# Reading an antibody interface with a Borreliaceae ribosomal subunit interface protein

The starting design is an antibody Fv whose heavy chain (HC) and light chain (LC) both rest against the ribosomal subunit interface protein of Borreliaceae. All structures and binding effects described here are predictions from computer-built interfaces, not measurements.

Target, possibly a single domain of the protein: MEPKIQTVNYSLNENEKNFILKKLEKFDTHIKKHIDNLKITIKKEHELFKLDAHIHFNWGKIIHIREDGKILLNLIDSAIARLYKTATKEKEKKNNK

Starting design: VH: QVQLVQSGAEVKKPGASVKVSCKAFGYTFTSYYMHWVRQAPGQGLEWVGWIDPDDGDTRYAQKFQGRVTMTRDTSISTAYMELSRLRSDDTAVYYCARPILGKDKQTVSWGQGTMVTVSS VL: DIQMTQSPSSVSASVGDRVTIACQASQYVDIQLNWYQQRPGKAPQLLIYAASFLASGVPSRFSGSGSGTDFTLTINSLQPEDFATYYCQQMDVGPFTFGGGTKLEIK

The two are predicted to dock like this:
């Protein structure tokens, strides 16, 4: 899947962008097919990074995830792991559990 | 431009079946769930079910289990809802609807509706 | 199934008024609540998704709030085109049930 990535007060380099893409590529195919749109916003405030993810599922549900951290790659790793867990849970909930 | 075009009005007798079609234009039909919603005259909206056009997976409201079947034909970008063993309280306008998505939030597309009248 | 209860079932108001419509879910639905407007003879149109987010093209006089089980749609400074029926719908757990509707009538 191809996320829309935005930054505020920061510019991602190619390694950081590829880190995001590689982690998303490892999602199970049945989870990935249900994500219509993923927008990731990374903002730097002083020494703190803030990550917002907006997930739009293809059945009409929309989820918002927010995290922060001092080390960007650790933040990305944590946020994407949480994104995967959330997407798995929401797929079950649309099916009545 | 996203558009959902439904089949025309139907008049049926109790015990019959009806099959409503919903043809999709302006987007990739298999990428988004199709919902079906009905509205009896003068009444509110009632969710009937959804279909994933990609694999044909469906879920129905309990009230319709055993009487409704949702299918699709991906070659013509068309979803179908069939309701069997009709009774007078099935008289309603039936809508297909594509959900809101982040790429085109400007339209949640609903079909124009199909009136199904069940009378003796 | 999650029951969605709207109140009031109807409300009379004048152009320029502020109107508040309530929606209550029988179970926790987080913020997964949509609001729709339906004008007579027309299909419904989305106003609010995820409790508080305005759909594209919806005027800012519409706002939504709430989470969990209690949700509110507010219309500030009513316009003639706002006289319609409003529905909530939960999107948390299938089946994705609607509220009974609130008819907003001109006073």
């Amino acid at each position: 899947m191809e996320p829309k990535i935005q930054t505020v007060n920061y510019s991602l380099n190619e390694n950081e962008k590829n880190f995001i893409l590689k982690k998303l590529e490892k999602f199970d195919t049945h989870i990935k097919k249900h994500i219509d749109n993923l927008k990731i916003t990374i903002k730097k405030e002083h020494e703190l990074f803030k990550l917002d993810a907006h997930i739009h599922f293809n059945w009409g549900k929309i989820i918002h995830i927010r995290e922060d951290g001092k080390i960007l790659l650790n933040l990305i790793d944590s946020a994407i792991a949480r994104l995967y867990k959330t997407a798995t849970k929401e797929k079950e909930k649309k099916n009545n559990k | 431009q996203v558009q959902l075009v439904q089949s025309g009005a139907e008049v049926k007798k109790p015990g019959a079946s009806v099959k409503v079609s919903c043809k999709a234009f302006g987007y990739t039909f298999t990428s988004y769930y199709m919902h079906w919603v009905r509205q009896a005259p003068g009444q509110g909206l009632e969710w009937v079910g959804w279909i994933d056009p990609d694999d044909g997976d469906t879920r129905y409201a309990q009230k319709f289990q055993g009487r409704v079947t949702m299918t699709r034909d991906t070659s013509i970008s068309t979803a179908y809802m069939e309701l069997s063993r009709l009774r007078s309280d099935d008289t309603a306008v039936y809508y297909c609807a594509r959900p809101i998505l982040g790429k085109d939030k400007q339209t949640v597309s609903w079909g124009q509706g199909t009136m199904v009248t069940v009378s003796s | 199934d999650i029951q969605m209860t709207q109140s009031p079932s109807s409300v009379s108001a004048s152009v320029g008024d502020r109107v508040t419509i309530a929606c209550q879910a029988s179970q926790y639905v987080d913020i997964q609540l949509n609001w729709y407007q339906q004008r007579p003879g027309k299909a419904p149109q989305l106003l609010i998704y995820a409790a508080s987010f305005l759909a594209s093209g919806v005027p800012s006089r519409f706002s939504g709030s709430g989470s969990g089980t209690d949700f509110t749609l507010t219309i500030n400074s009513l316009q003639p085109e706002d006289f319609a029926t409003y529905y909530c719908q939960q999107m948390d757990v299938g089946p994705f049930t609607f509220g009974g509707g609130t008819k907003l009538e001109i006073k």

Numbering runs sequentially along each chain. Binder residues carry HC or LC, and unprefixed residues belong to the target.

The Fv sits over the target's N58–W59 loop. HC Y33 lies against H34, N58, W59 and K94, forms a backbone-to-backbone hydrogen bond with N58, and also hydrogen-bonds to K94. Around it, HC S31, HC Y32 and HC H35 bond to N58, D36 and the W59 backbone, respectively, while HC P99 covers W59 and G60.

Charged contacts flank this center. HC D52, HC D54 and HC D55 form salt bridges with K33, and LC D92 pairs with K61 and K93, though it lies near the similarly charged E90.

## The HC loops and their neighbors

Step 1. With HC K103A in place, predicted binding stays level. The CDR-H3 lysine rests against D36, whereas alanine only grazes K4 and N37. HC L101 meanwhile settles against H56, which may offset the loss. The start remains the working design.

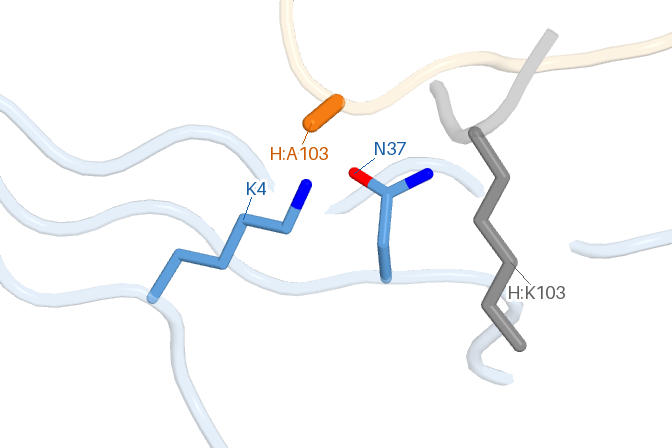
HC K103A near target K4 and N37, with the old binder overlaid on the new pose, the old side chain gray, the new one orange and target residues blue. In every panel, a dashed line is a polar contact in that particular model; the text counts only contacts that most of the models share.

Step 2. When HC D57F is applied, the modelled hold on the target is essentially unchanged. This CDR-H2 aspartate just reaches N95, and phenylalanine merely brushes K94 and N95, so the ring apparently finds little surface to bury. HC R59 gains a hydrogen bond to the N95 backbone, but the substitution is not kept.

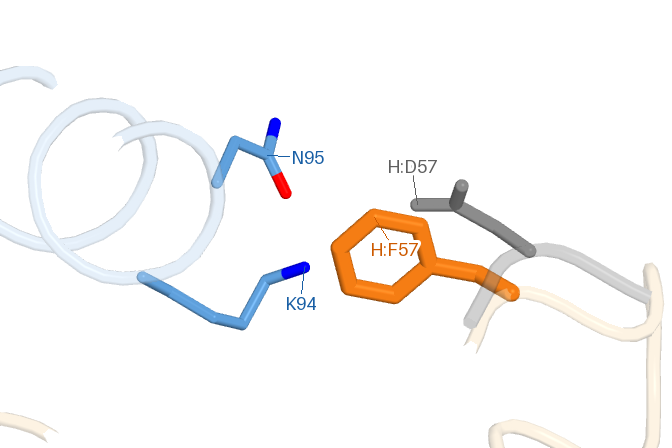
HC D57F beside target K94 and N95.

Step 3. HC D57H registers as probably neutral for predicted affinity. Histidine loses the faint touch on N95 and finds no stable partner, while LC F53 comes against H54. Acidic, hydrophobic and polar residues fare alike here, suggesting a peripheral position. The aspartate stays.

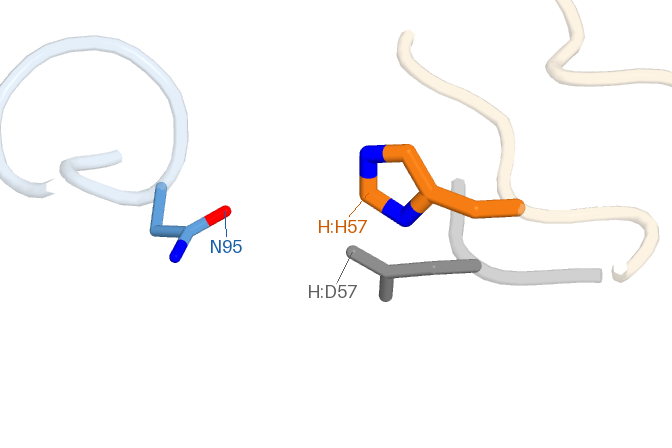
HC D57H with target N95.

Step 4. Consider HC Y33W together with HC G102L. Relative to the working design, predicted affinity is sharply lowered, and the pair is dropped. The variant cannot be placed reliably, so its contacts are unknown. Tryptophan may be too bulky for the tyrosine's site, or leucine may crowd D36, N37 and H56, which the glycine skims. The two effects cannot be separated.

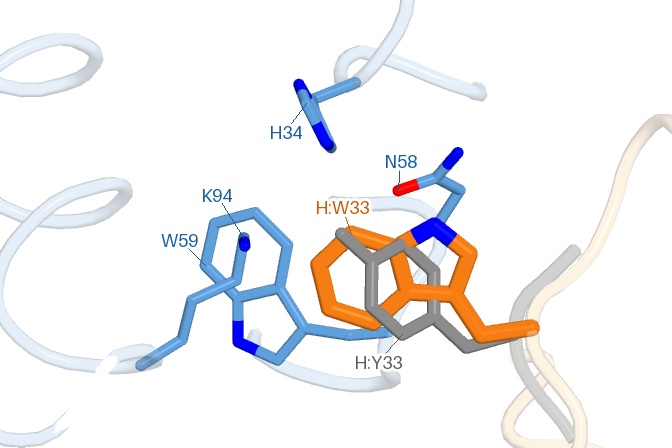
HC Y33W laid onto the earlier pose, among target H34, N58, W59 and K94.

Step 5. With HC R59Q in place, computed binding holds steady. Arginine's glancing contact with N95 gives way to equally light contacts with K94 and N96. The positive charge seems to matter little in this setting, and the working design is unchanged.

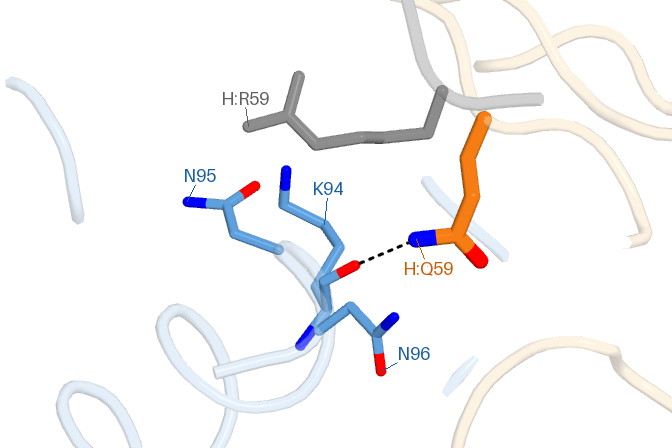
HC R59Q near target K94, N95 and N96.

## CDR-H1 and the LC loops

Step 6. When HC Y33E and LC D92P are applied, binding is expected to weaken greatly. No dependable bound arrangement emerges, and neither is kept. Glutamate puts a charge where an aromatic ring was packed. Proline removes the carboxylate that pairs with K61 and K93 and constrains a backbone that bonds to K61. Either change, or both, could be responsible.

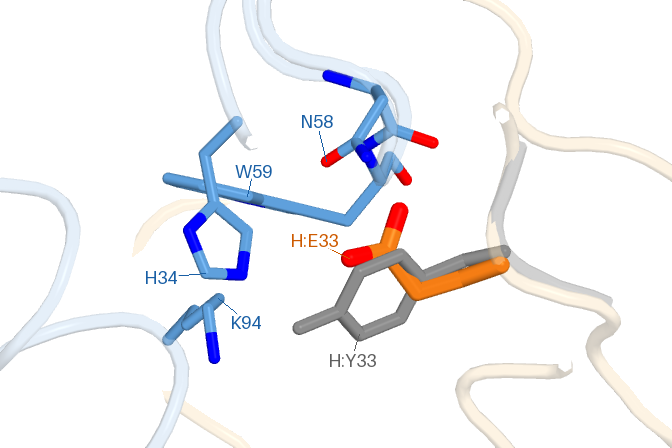
HC Y33E laid onto the earlier pose, with target H34, N58, W59 and K94.

Step 7. The prediction for LC V93E is little or no change in affinity. The CDR-L3 valine lightly touches K93 and N96. Glutamate could in principle pair with that lysine, but it only grazes it, a reminder that nearby opposite charges need not form a salt bridge. Valine stays.

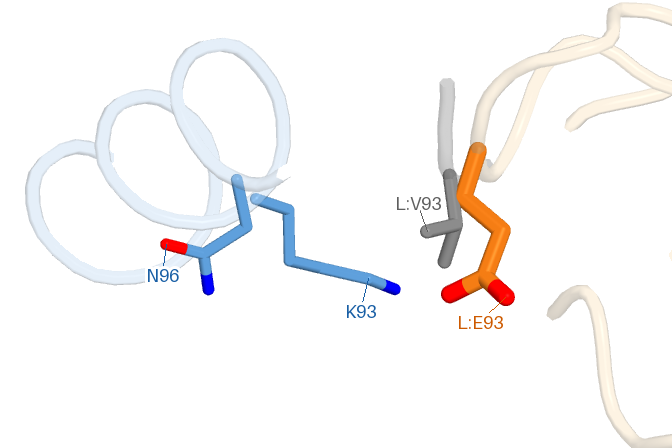
LC V93E beside target K93 and N96.

Step 8. Consider LC V93A. Modelled affinity is neither raised nor lowered. Alanine keeps a faint contact with K93 and loses the one with N96, so valine's branches appear to contribute little in this pose. The substitution is set aside.

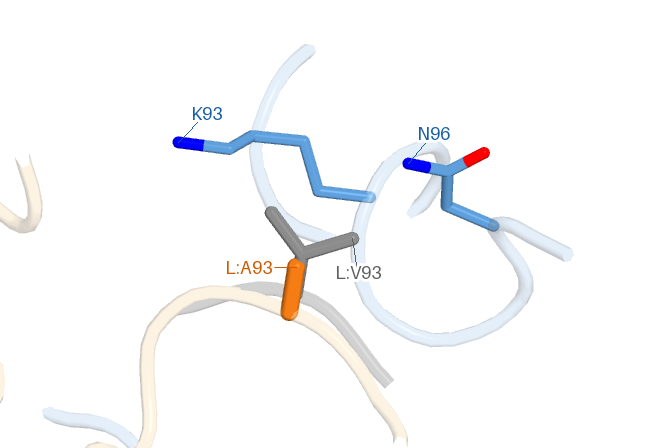
LC V93A beside target K93 and N96.

Step 9. With HC Y33F and HC L101P in place, predicted binding stays about level. Phenylalanine preserves the ring packing and the backbone bond to N58 but lacks the hydroxyl for bonding to K94. Proline, like leucine, only skims D36 and H56.

Elsewhere, HC D52 and HC D54 lose their bridges to K33, while HC R59 meets K97, HC I100 meets G60, and the HC K103 backbone bonds to D36. The ring seems more important than its hydroxyl, although these exchanges could mask a cost. The pair is not carried forward.

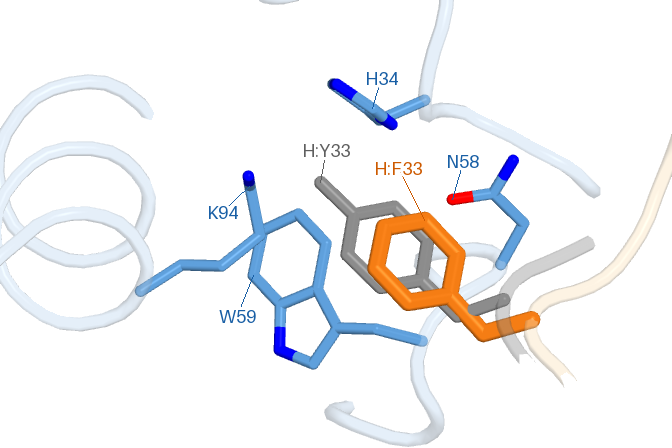
HC Y33F among target H34, N58, W59 and K94.

Step 10. When LC F53Y and LC G94P are applied, binding is predicted to strengthen. In CDR-L2, the added hydroxyl turns a marginal contact with H54 into a hydrogen bond. In CDR-L3, proline brushes K93 and K94 where glycine had no lasting contact, and neighboring LC V93 now packs against K93. Proline may steady the loop in a useful shape, but neither substitution is tested alone. Both enter the working design.

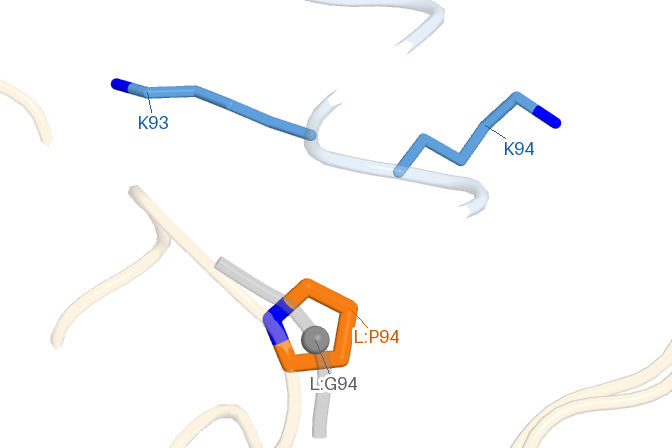
LC G94P near target K93 and K94.

Step 11. HC Y33N is flagged for a large loss of predicted affinity. Asparagine retains the backbone bond to N58 and contact with W59, but gives up packing against H34 and N58 and the hydrogen bond to K94. Since the phenylalanine variant also lacks that bond and holds level, the missing ring is the likelier cause. Tyrosine stays.

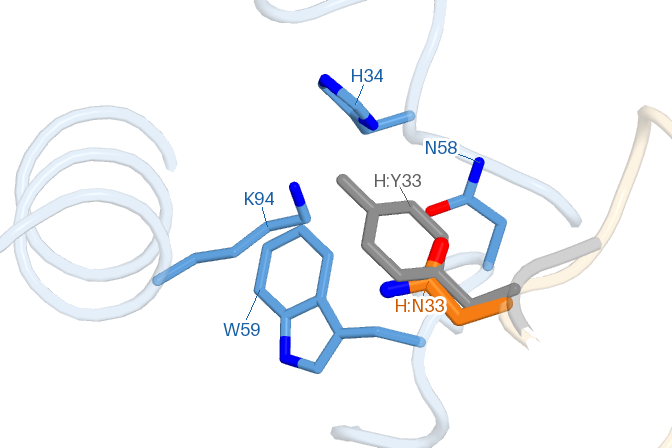
HC Y33N among target H34, N58, W59 and K94.

## Around CDR-H3 and the target's strands

Step 12. Consider HC S31G with HC G102P. Computed affinity is about that of the working design. The bond from HC position 31 to N58 survives, as it uses the binder's backbone. HC G102 by now makes backbone hydrogen bonds to D36 and H56. Proline, which has no amide hydrogen, exchanges these for packing against H56 and I62, while HC K103 gains a salt bridge to D36. The trade appears even, and neither substitution is retained.

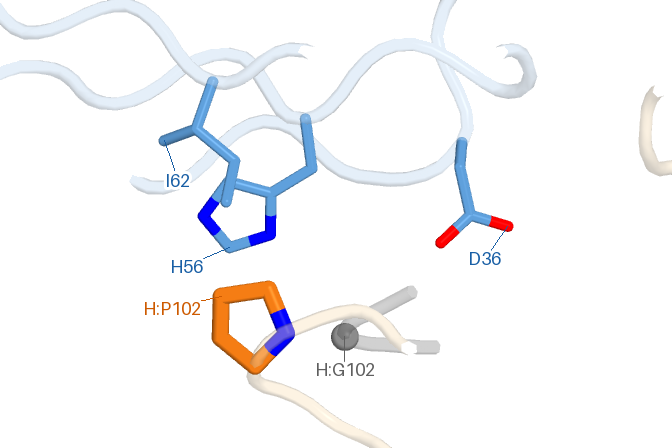
HC G102P with target D36, H56 and I62.

Step 13. With HC K103L in place, modelled binding hardly moves. Lysine's slight contacts with D36 and N37 are replaced by leucine lying against K39. Together with the alanine result, this suggests that the charge is dispensable. The working design keeps its lysine.

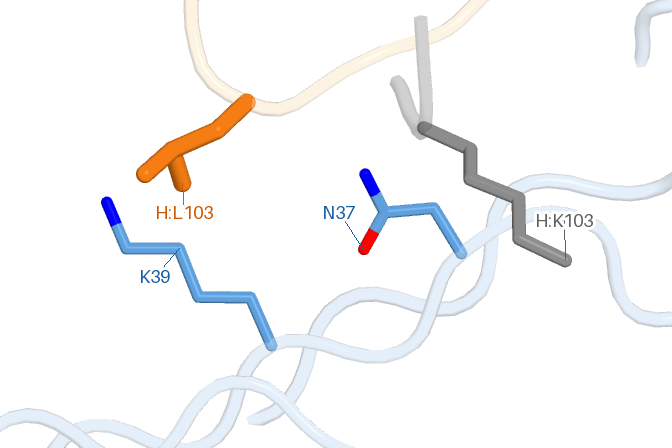
HC K103L near target N37 and K39, with the old binder overlaid on the new pose.

Step 14. When HC L101M is applied, the hold on the target is expected to tighten. Leucine grazes D36, H56 and F57, and methionine only D36 and H56, so their own contacts do not explain the gain. However, HC G102 acquires a backbone hydrogen bond to N37, perhaps because the flexible, unbranched methionine lets the loop settle differently. The substitution is carried forward.

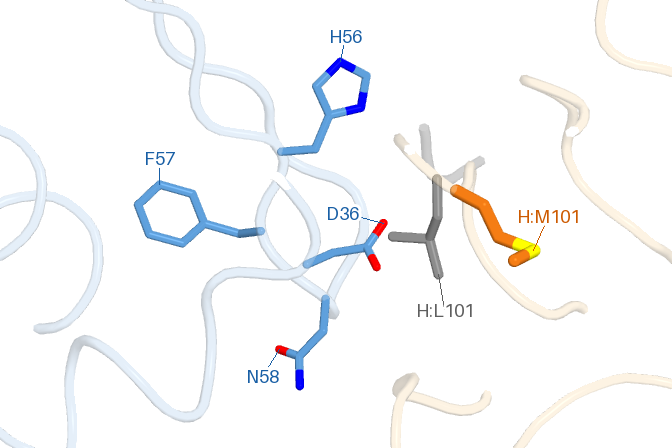
HC L101M with target D36, H56, F57 and N58.

Step 15. LC M91I comes out as probably neutral for computed affinity. Methionine lies against G60, while the shorter, branched isoleucine scarcely reaches G60 and K61. HC I100 gains packing against I62, and LC D92 takes over from LC V93 in packing against K93. These shifts may compensate, and methionine remains.

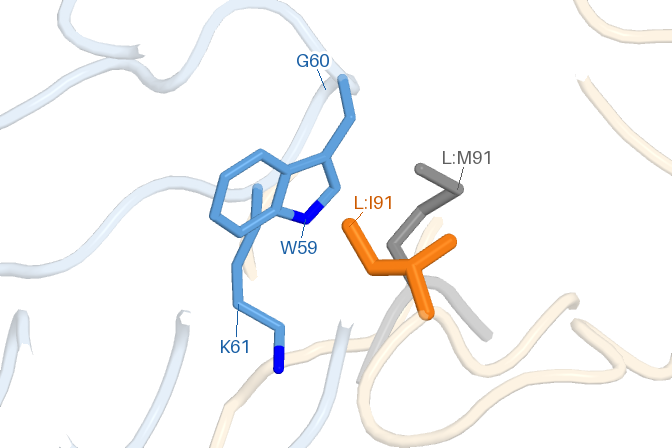
LC M91I beside target W59, G60 and K61.

Step 16. Consider HC I100G. Relative to the working design, predicted affinity is raised. Isoleucine's packing against G60 disappears, leaving glycine just within reach of D36. HC M101 now packs against N37 and H56 and bonds to D36 through its backbone, while HC G102 releases its bonds to D36 and N37. Glycine's conformational freedom plausibly lets the loop bring methionine onto the target's strands. The substitution joins the working design.

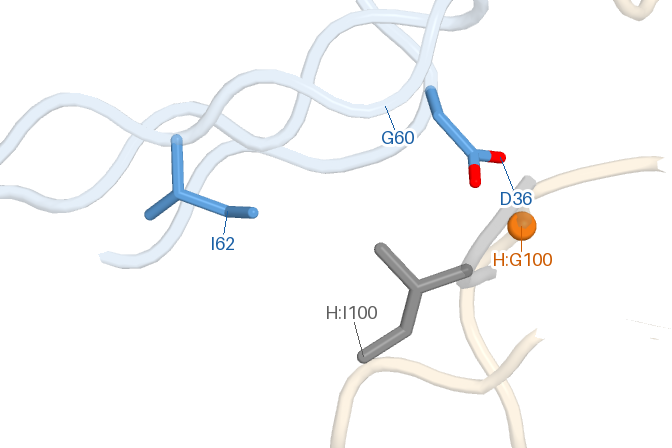
HC I100G with target D36, G60 and I62.

## CDR-H2 and target K33

Step 17. With HC D54Y and HC D55T in place, predicted binding stays level. Both positions lose their salt bridges to K33: tyrosine has no consistent contact, and threonine only brushes the lysine. HC D52 may be partner enough, and exposed salt bridges often contribute little because water competes for the charges. The pair is not adopted.

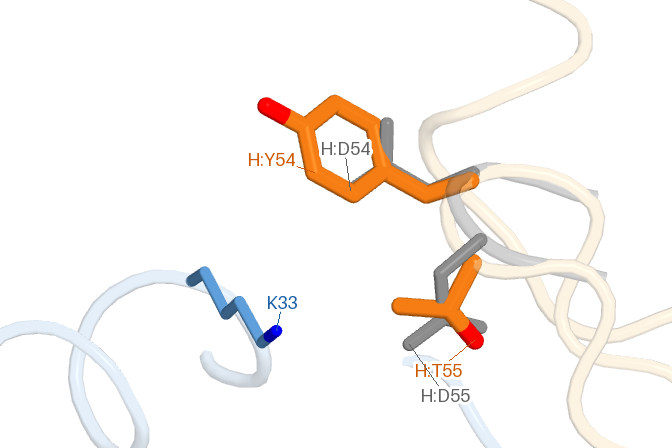
HC D54Y and HC D55T near target K33.

## The assembled interface

The best design in the series is that of step 16, combining HC I100G, HC L101M, LC F53Y and LC G94P. It is predicted to bind far better than the start.

Final design: VH: QVQLVQSGAEVKKPGASVKVSCKAFGYTFTSYYMHWVRQAPGQGLEWVGWIDPDDGDTRYAQKFQGRVTMTRDTSISTAYMELSRLRSDDTAVYYCARPGMGKDKQTVSWGQGTMVTVSS VL: DIQMTQSPSSVSASVGDRVTIACQASQYVDIQLNWYQQRPGKAPQLLIYAASYLASGVPSRFSGSGSGTDFTLTINSLQPEDFATYYCQQMDVPPFTFGGGTKLEIK

Its confidently modelled interface preserves the center around HC Y33. LC Y53 now hydrogen-bonds to H64 instead of H54, HC Q106 bonds to H56 and lies against I62, and HC R59 bonds to the backbone at K94 and N96.

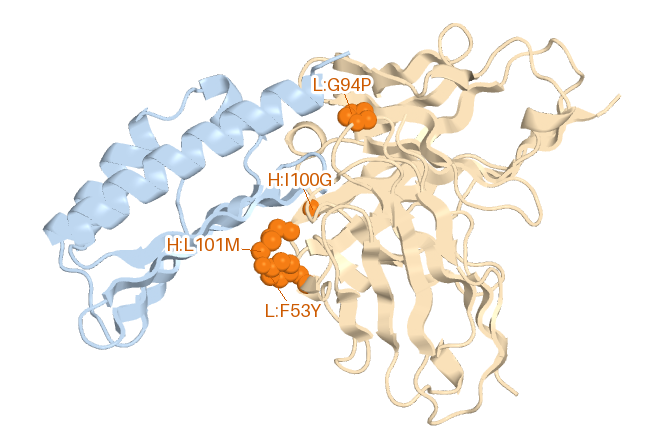
The whole final complex, with the target pale blue, the binder pale orange and side chains that differ from the start as orange spheres.

## What this target wants from a binder

The predictions favor tyrosine or phenylalanine at HC position 33, packed among H34, N58, W59 and K94 and supported by backbone hydrogen bonds around the target loop. In CDR-H3, they favor glycine at HC position 100 followed by methionine, which lies against N37 and H56. On the LC, they favor a hydrogen-bonding tyrosine at position 53 together with proline at position 94.

Acidic residues complement K33, K61 and K93, although K33 does not appear to need its whole aspartate cluster. HC positions 57, 59 and 103 and LC positions 91 and 93 accept the replacements tried without predicted benefit.

The clearest thing to avoid is a small polar residue in place of the HC Y33 ring. HC Y33W with HC G102L, and HC Y33E with LC D92P, are also strongly disfavored in the predictions, though only tested as pairs.